Mutating a nanobody against a bacterial NAD(P)H-binding protein

The binder covers a surface made mostly of loops, with short stretches of strand and helix alongside. Exposed nonpolar side chains lie next to a charged patch of glutamates and a lysine. This surface belongs to a bacterial NAD(P)H-binding protein with a PF13460 domain, and the binder is a 120-residue nanobody.

Target sequence: MEHLANILANKNTRLLVVGGAGSLYTDESLTTQLFTTPDFPTDYYPIASNAAKGLDVLRKRNDVKWTYVSPAAEFEYDWERKGEYQLAGEVFTVNAEGKSELSYADYAIAMVDEAEKGNHINQRISVLWK

Starting nanobody: QVKLQQSGGGLVQPGGSLRLSCAASESLSSFYLMGWYRQAPGNQRELVATIFLLQATFYADSVKGRFTISRDNAKNTVYLQMNNLEPGDTAVYYCNLRNFFQGPPRKDYWGQGTQVTVSS

Modelled complex:
């Protein structure tokens, strides 16, 4: 992440990052991230920890136009394209069904929408099904 | 096969309290998402409260400040503490547990339902 940020420093190019859900916060105090909680699955910890470090690098950069896009907790490549999603911020959230779910297909739609129409410059956003 | 046994419902006057219990047939460590839902006659099932990884809790706006979701790993039980109950809280309440998000297919498990009736 650091090397890519250095290459893009002071350029008009946007950096859209496929982020992880593990760095989302448990509440609005923004103190505890999901991957640091006691029951976080051990098998996912290295991936979640590395994705969180990537976000930490970007947060220090104001000379790069970055957007870090965290998927839902359940993020599946073989799930259907519904053609709809919602955006949230730094705090982990659930949809009207009480779930945190997203297909890769709808994540891709959200990424394209952010690239074409979005302006979440130097922000972390999160994406989940409605 | 996971079995969920609910208890703790009943009839209560407005302003009263109830605690719903949902006992799982296996360790709660098998589940990452736990929740309570309710359904009144003629309505769709709606979210009441969820807890994700023991830390992130969510409540429907209509129950915020009155209801609390919790769990006891030693008893493999999820709770819904309901305080200051209102007639609009009358419904059948269902617990839902979803297994860890490792490997397909992921499964939802539902309790049998518990009637809560709030009447003057």
């Amino acid at each position: 992440m650091e090397h890519l940020a250095n290459i893009l420093a002071n350029k008009n190019t946007r950096l859209l990052v496929v982020g992880g859900a593990g760095s989302l916060y448990t509440d609005e105090s923004l103190t505890t991230q999901l991957f640091t909680t006691p029951d976080f699955p051990t098998d996912y910890y290295p991936i979640a920890s590395n994705a969180a470090k990537g976000l930490d690098v970007l947060r220090k950069r104001n000379d790069v136009k970055w957007t870090y896009v965290s998927p839902a907790a359940e993020f599946e490549y073989d799930w259907e394209r519904k053609g709809e999603y919602q955006l949230a911020g730094e705090v982990f959230t659930v949809n009207a069904e009480g779930k945190s779910e997203l297909s890769y297909a709808d994540y891709a739609i959200a990424m394209v929408d952010e690239a074409e129409k979005g302006n979440h410059i130097n922000q972390r956003i999160s994406v989940l099904w409605k | 096969q996971v079995k969920l046994q609910q208890s703790g419902g009943g009839l209560v006057q407005p302003g009263g309290s109830l605690r719903l219990s949902c006992a799982a047939s296996e360790s709660l460590s098998s589940f990452y998402l736990m929740g309570w839902y309710r359904q009144a006659p003629g309505n769709q099932r709606e979210l009441v409260a969820t807890i994700f990884l023991l830390q992130a809790t969510f409540y429907a706006d209509s129950v915020k400040g009155r209801f609390t979701i919790s769990r006891d790993n030693a008893k493999n039980t999820v709770y819904l503490q309901m305080n200051n109950l209102e007639p609009g809280d009358t419904a059948v309440y269902y617990c839902n547990l979803r297994n860890f998000f490792q490997g397909p297919p992921r499964k939802d498990y539902w309790g049998q339902g518990t009637q809560v009736t709030v009447s003057s």

Every structure and outcome here is a prediction, with no affinity measurement behind it. Numbering runs sequentially along each chain and follows no antibody scheme. All mutations are in the nanobody, whose binding loops are CDR1, CDR2 and CDR3. Each mutant is made from and compared with the baseline, the best design so far.

1. Does the Phe52Tyr/Ala56His mutant bind more tightly than the starting design? No, it is predicted to bind less tightly. Both positions are in CDR2, where Phe52 rests against the target's Leu34, Ala73 and Phe92, and Ala56 meets its Thr26. The mutant cannot be placed reliably on the target, so its contacts are unknown. Adding polar groups to a largely nonpolar contact may be the cost. The starting design remains the baseline.

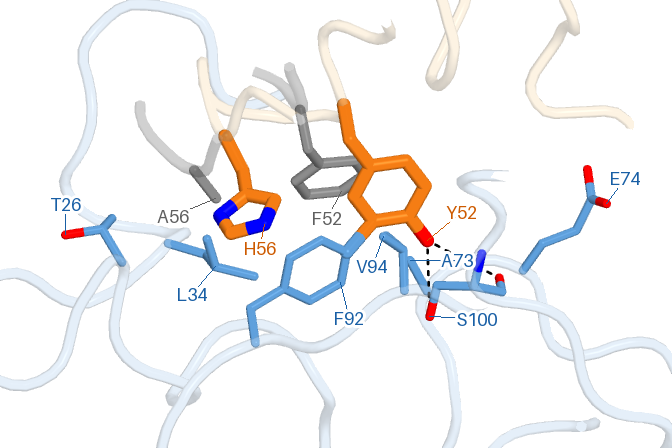
Phe52Tyr/Ala56His, with old side chains in gray, new ones in orange, and target residues including Thr26, Leu34 and Phe92 in blue. Each close-up shows one of several predicted models, with close polar atoms joined by dashes; only those that persist from model to model count as bonds in the text.

2. Relative to the baseline, would Ser30Asn/Leu33Arg be expected to raise or lower binding? Raise it, most likely. In CDR1, neither serine nor asparagine at position 30 keeps a lasting contact with the target. Leu33 lies against target Lys99, whereas Arg33 forms a salt bridge with target Glu74. CDR2 also shifts, with Phe52 trading the target's Leu34 and Ala73 for Val94. A positive charge beside the acidic patch is a plausible reason for the gain, though neither mutation is tested alone. Both are carried forward.

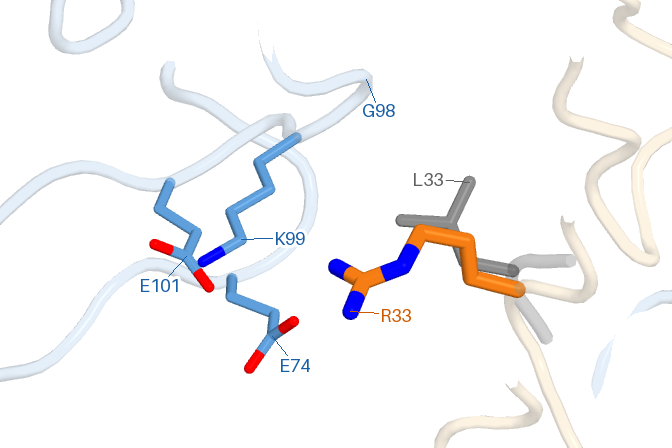
Leu33Arg beside target Glu74, Gly98, Lys99 and Glu101.

3. Is there reason to worry about what Ala56Leu does to binding? No, it is predicted to enhance it. In this baseline, Ala56 of CDR2 touches target Phe92, and the longer leucine reaches target Thr26 as well, suggesting that it fills spare room between them. Elsewhere, binder Arg33 gains a salt bridge with target Glu101 and comes up against the like-charged Lys99, while contacts with target Thr37 and Thr93 drop away. Leu56 joins the baseline.

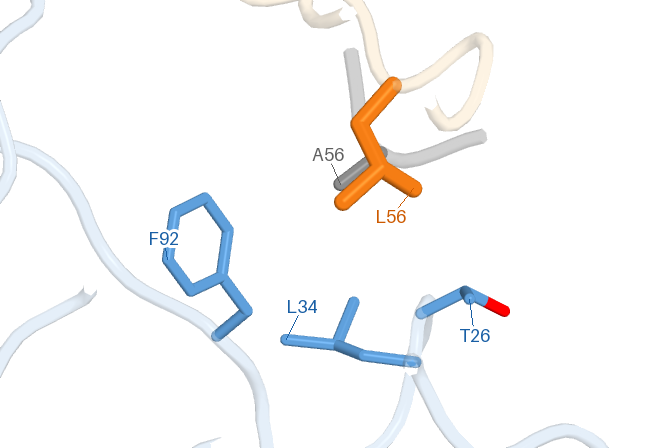
Ala56Leu among target Thr26, Leu34 and Phe92.

4. Does Leu56Tyr/Phe58Tyr reduce how well the binder holds on to the target? Yes, the predicted hold is greatly reduced. These CDR2 residues both lean on target Phe92, with Leu56 also reaching the target's Thr26 and Phe58 its Val94. No dependable bound structure emerges for the mutant. Extra bulk at position 56, or new hydroxyls on a nonpolar surface, could be responsible. The baseline stands.

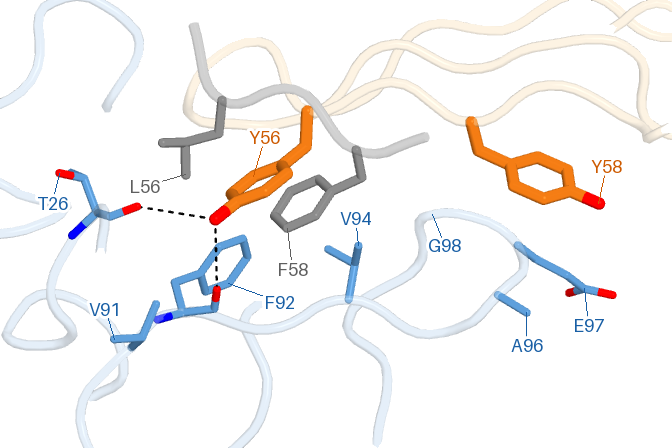
Leu56Tyr/Phe58Tyr with target residues including Thr26, Phe92 and Val94.

5. True or false: Phe58Tyr/Arg98Lys would boost affinity for the target? False; predicted affinity goes down sharply. In CDR2, Tyr58 keeps phenylalanine's contacts with target Phe92 and Val94 and adds a hydrogen bond to the Phe92 backbone. In CDR3, Lys98 keeps arginine's salt bridge to target Glu74 and adds another to Glu101. Meanwhile, binder Leu54 lets go of target Leu34 and Phe40 as other CDR2 contacts rearrange. These changes do not readily explain so large a loss, and they show that added polar bonds need not improve a design. Neither mutation is kept.

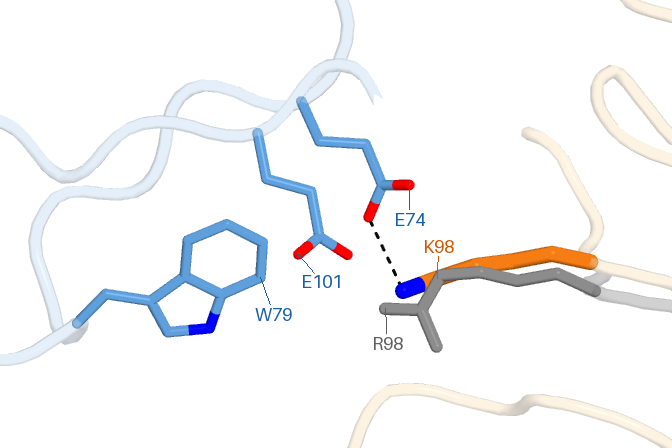
Arg98Lys near target Glu74, Trp79 and Glu101.

6. Does Phe52Tyr on its own bind more tightly than the baseline? No, less tightly, according to the prediction. The CDR2 ring still sits on target Phe92 and Val94, and now also touches target Lys99 and hydrogen-bonds to Glu74 and the backbone of Ser100. Binder Leu54 again loses target Leu34 and Phe40. A hydroxyl must shed water to enter an interface, and the new bonds may not repay that cost here. Phe52 stays.

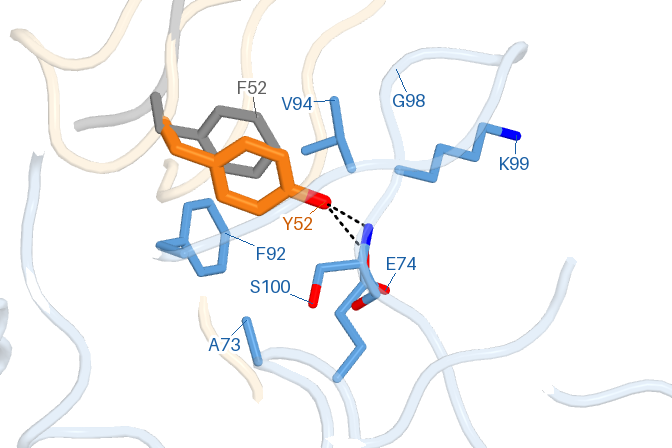
Phe52Tyr with target residues including Glu74, Phe92, Val94 and Ser100.

7. Would Tyr32Arg/Phe52Met be expected to raise or lower binding relative to the baseline? Lower it, most likely, and by a lot. Tyr32 in CDR1 lies against target Glu74 and hydrogen-bonds to it, while Phe52 in CDR2 covers target Phe92 and Val94. Arginine could in principle pair with the glutamate, but the mutant has no trustworthy placement. Replacing rigid rings with flexible chains may cost shape fit at either site. The baseline is unchanged.

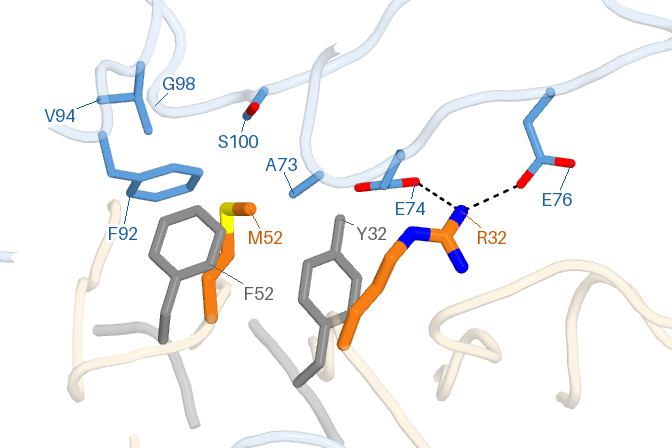
Tyr32Arg/Phe52Met near target Glu74, Glu76, Phe92 and Val94.

8. Should the effect of Phe52Ile/Phe101Leu on binding be a concern? No, it seems to leave predicted binding about where it is. Ile52 in CDR2 keeps target Phe92 but gives up Val94, and Leu101 in CDR3 keeps target Tyr44 but gives up Glu74. The salt bridge from binder Arg71 to target Asp39 also goes, while binder Gln55 and Arg106 settle against target Thr37 and Glu74, respectively. Branched nonpolar side chains apparently preserve enough of the fit. With no clear gain, the pair is not adopted.

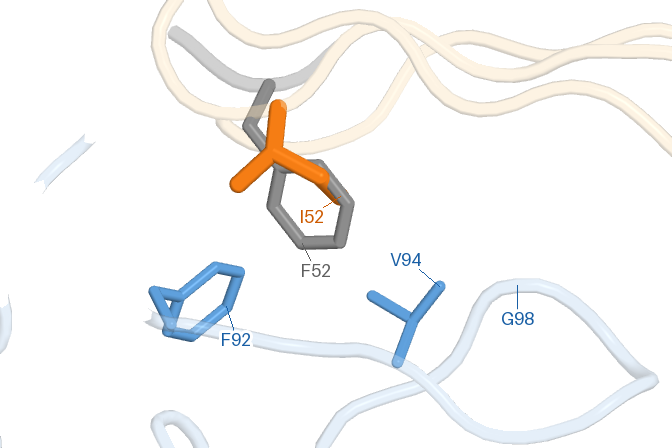
Phe52Ile beside target Phe92, Val94 and Gly98.

9. Does Arg33Lys/Gln55Arg loosen the binder's hold? Yes, the computed hold is much weaker. Arg33 in CDR1 bridges target Glu74 and Glu101 while lying beside Lys99, and Gln55 in CDR2 only grazes target Asp39. How the mutant would sit is uncertain. Lysine keeps the charge but may not span the glutamates as arginine's broad tip does, or the new arginine at position 55 may disturb CDR2. Both mutations are dropped.

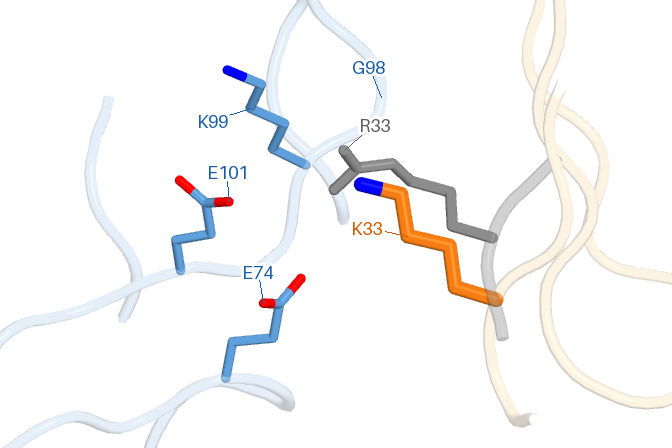
Arg33Lys among target Glu74, Gly98, Lys99 and Glu101.

10. True or false: Phe58Leu would increase the binder's affinity? False; modelled affinity falls steeply. Phe58 in CDR2 lies across target Phe92 and Val94, and with leucine there the binder finds no convincing position. Because this mutation comes alone, the loss belongs to position 58. Leucine is also nonpolar, so the site probably needs the size or flat face of the ring. Phe58 is retained.

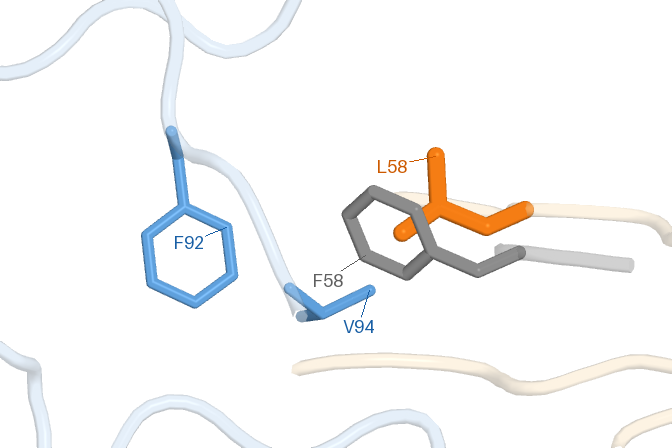
Phe58Leu next to target Phe92 and Val94.

11. Does the Phe52Pro/Leu53Tyr mutant bind more tightly than the baseline? No, it is predicted to bind far less tightly. Of these CDR2 neighbors, Phe52 contacts target Phe92 and Val94, and Leu53 contacts target Asp39. The mutant's complex is too uncertain to read contacts from. Proline removes the ring and restricts the backbone, which may distort the loop, although the bulkier tyrosine could share the blame. The baseline stands.

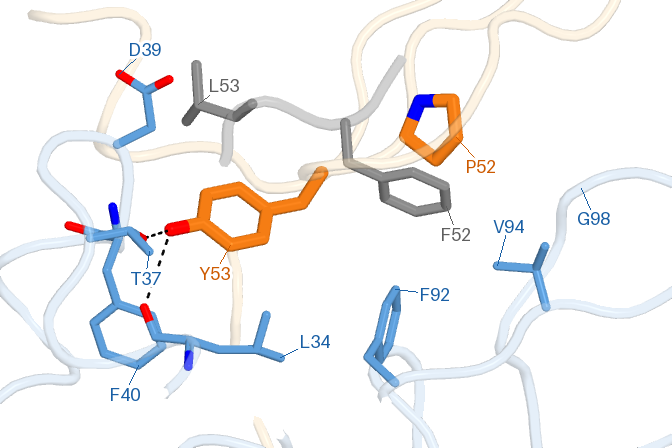
Phe52Pro/Leu53Tyr with target residues including Asp39, Phe40, Phe92 and Val94.

12. Compared with the baseline, should Phe52Asn/Phe101Trp raise or lower binding? It is expected to lower it substantially. Phe52 in CDR2 meets the target's nonpolar Phe92 and Val94, and Phe101 in CDR3 meets its Tyr44 and Glu74. No reliable arrangement is found for the mutant. Small, polar asparagine is probably a poor partner for the first site, and tryptophan may crowd the second. Neither is carried forward.

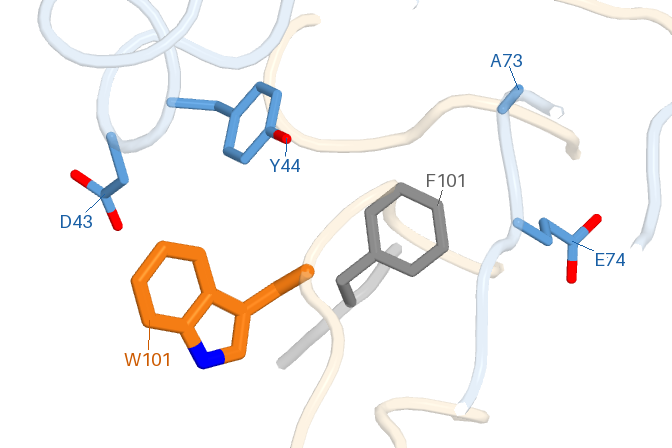
Phe101Trp near target Asp43, Tyr44, Ala73 and Glu74.

13. Is Phe52Met/Leu56Ser a cause for worry about binding? Yes, binding is predicted to worsen greatly. In the baseline, both CDR2 residues touch target Phe92, with Phe52 extending to the target's Val94 and Leu56 to its Thr26. The mutant's placement is unresolved, but a flexible methionine and a small polar serine plausibly leave this patch poorly covered. Their separate effects are unknown, and the baseline is kept.

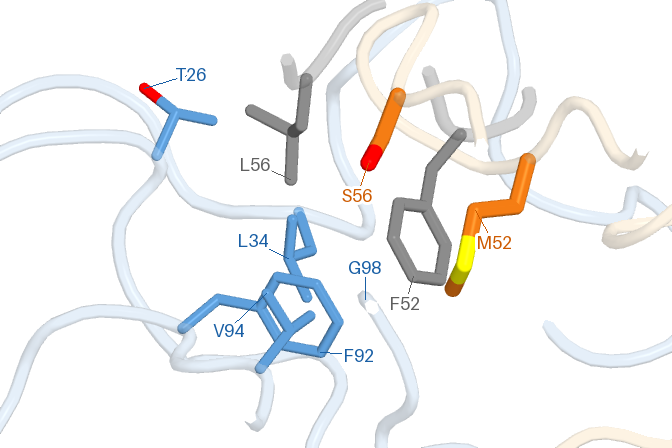
Phe52Met/Leu56Ser beside target Thr26, Leu34, Phe92 and Val94.

14. Does Leu54Gly/Leu56Val reduce the binder's hold on the target? No, the predicted hold becomes firmer. In CDR2, Leu54 contacts target Leu34, Asp39 and Phe40, whereas Gly54 merely brushes Asp39. Binder Leu53 takes over Leu34 and Phe40, and binder Gln55 regains target Thr37. Val56 keeps target Thr26 but leaves Phe92, and binder Arg33 moves clear of the target's positive Lys99. Glycine may free the loop to settle more comfortably, though its share cannot be separated from valine's. Both enter the baseline.

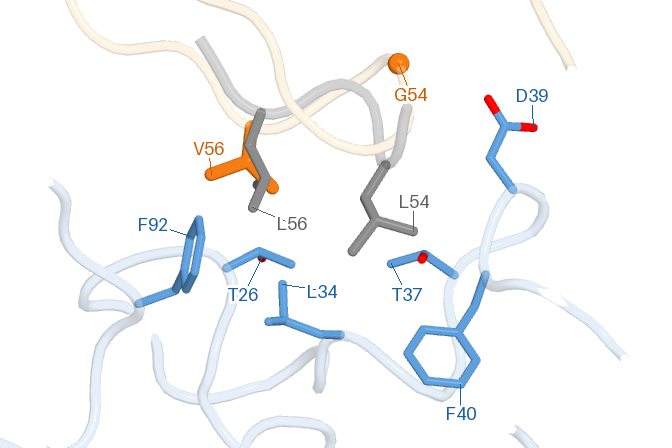
Leu54Gly/Leu56Val among target Thr26, Leu34, Thr37, Asp39, Phe40 and Phe92.

15. True or false: Val56Tyr would boost affinity? False; predicted affinity drops a long way. Val56 in CDR2 touches target Thr26, and tyrosine reaches target Thr37 too. However, binder Gln55 loses Thr37, and binder Phe58 loses target Thr93. The large ring seems to make its new contact by displacing its neighbors. Val56 stays.

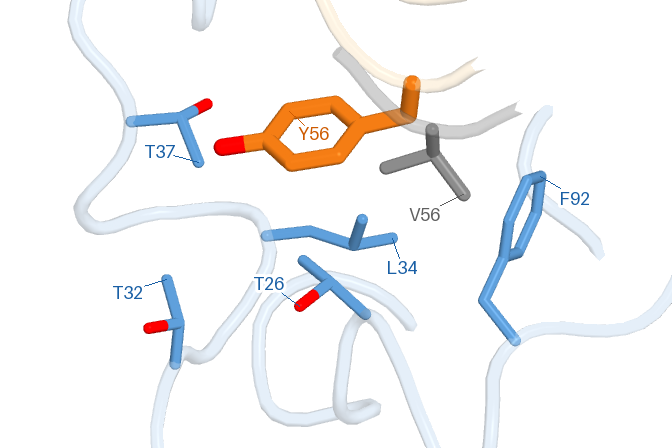
Val56Tyr with target residues including Thr26, Thr37 and Phe92.

The best design overall is mutant 14, which carries Ser30Asn/Leu33Arg/Leu54Gly/Ala56Val relative to the start. It is predicted to bind far better than the starting nanobody, and its interface is modelled with confidence.

Final nanobody: QVKLQQSGGGLVQPGGSLRLSCAASESLSNFYRMGWYRQAPGNQRELVATIFLGQVTFYADSVKGRFTISRDNAKNTVYLQMNNLEPGDTAVYYCNLRNFFQGPPRKDYWGQGTQVTVSS

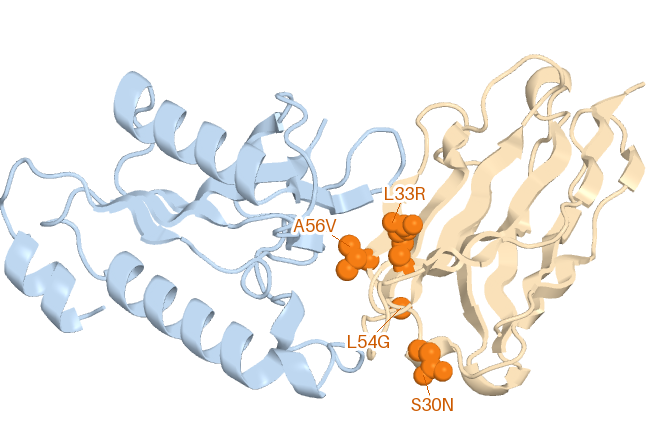
The whole final complex, with the target in pale blue, the binder in pale orange, and side chains that differ from the start as orange spheres.

The predictions favor a binder that covers the target's Phe92 and Val94 with nonpolar CDR2 side chains. Binder position 58 does best with phenylalanine: leucine is very costly, as are both pairs containing tyrosine there. Position 52 suits phenylalanine, and isoleucine is tolerated in the pair tested. Position 56, beside target Thr26, favors a medium aliphatic side chain, either leucine or, together with Gly54, valine. In that last combination, binder Leu53 covers target Leu34, Asp39 and Phe40.

On the charged side, the favored design surrounds target Glu74 with a hydrogen bond from binder Tyr32 and salt bridges from binder Arg98 and Arg106. Arginine at binder position 33 arrives in a favorable pair, although its salt bridges are not among the final model's contacts. The framework contributes too, with Arg71 pairing with target Asp39, and Tyr37 and Leu47 meeting the target loop at Glu97 and Gly98.

The predictions argue against tyrosine at binder positions 52 and 56, even where it adds contacts. With less certainty, because these mutations come only in pairs, they also disfavor methionine, proline or asparagine at 52, histidine or serine at 56, arginine at 32, and lysine in place of Arg33 or Arg98.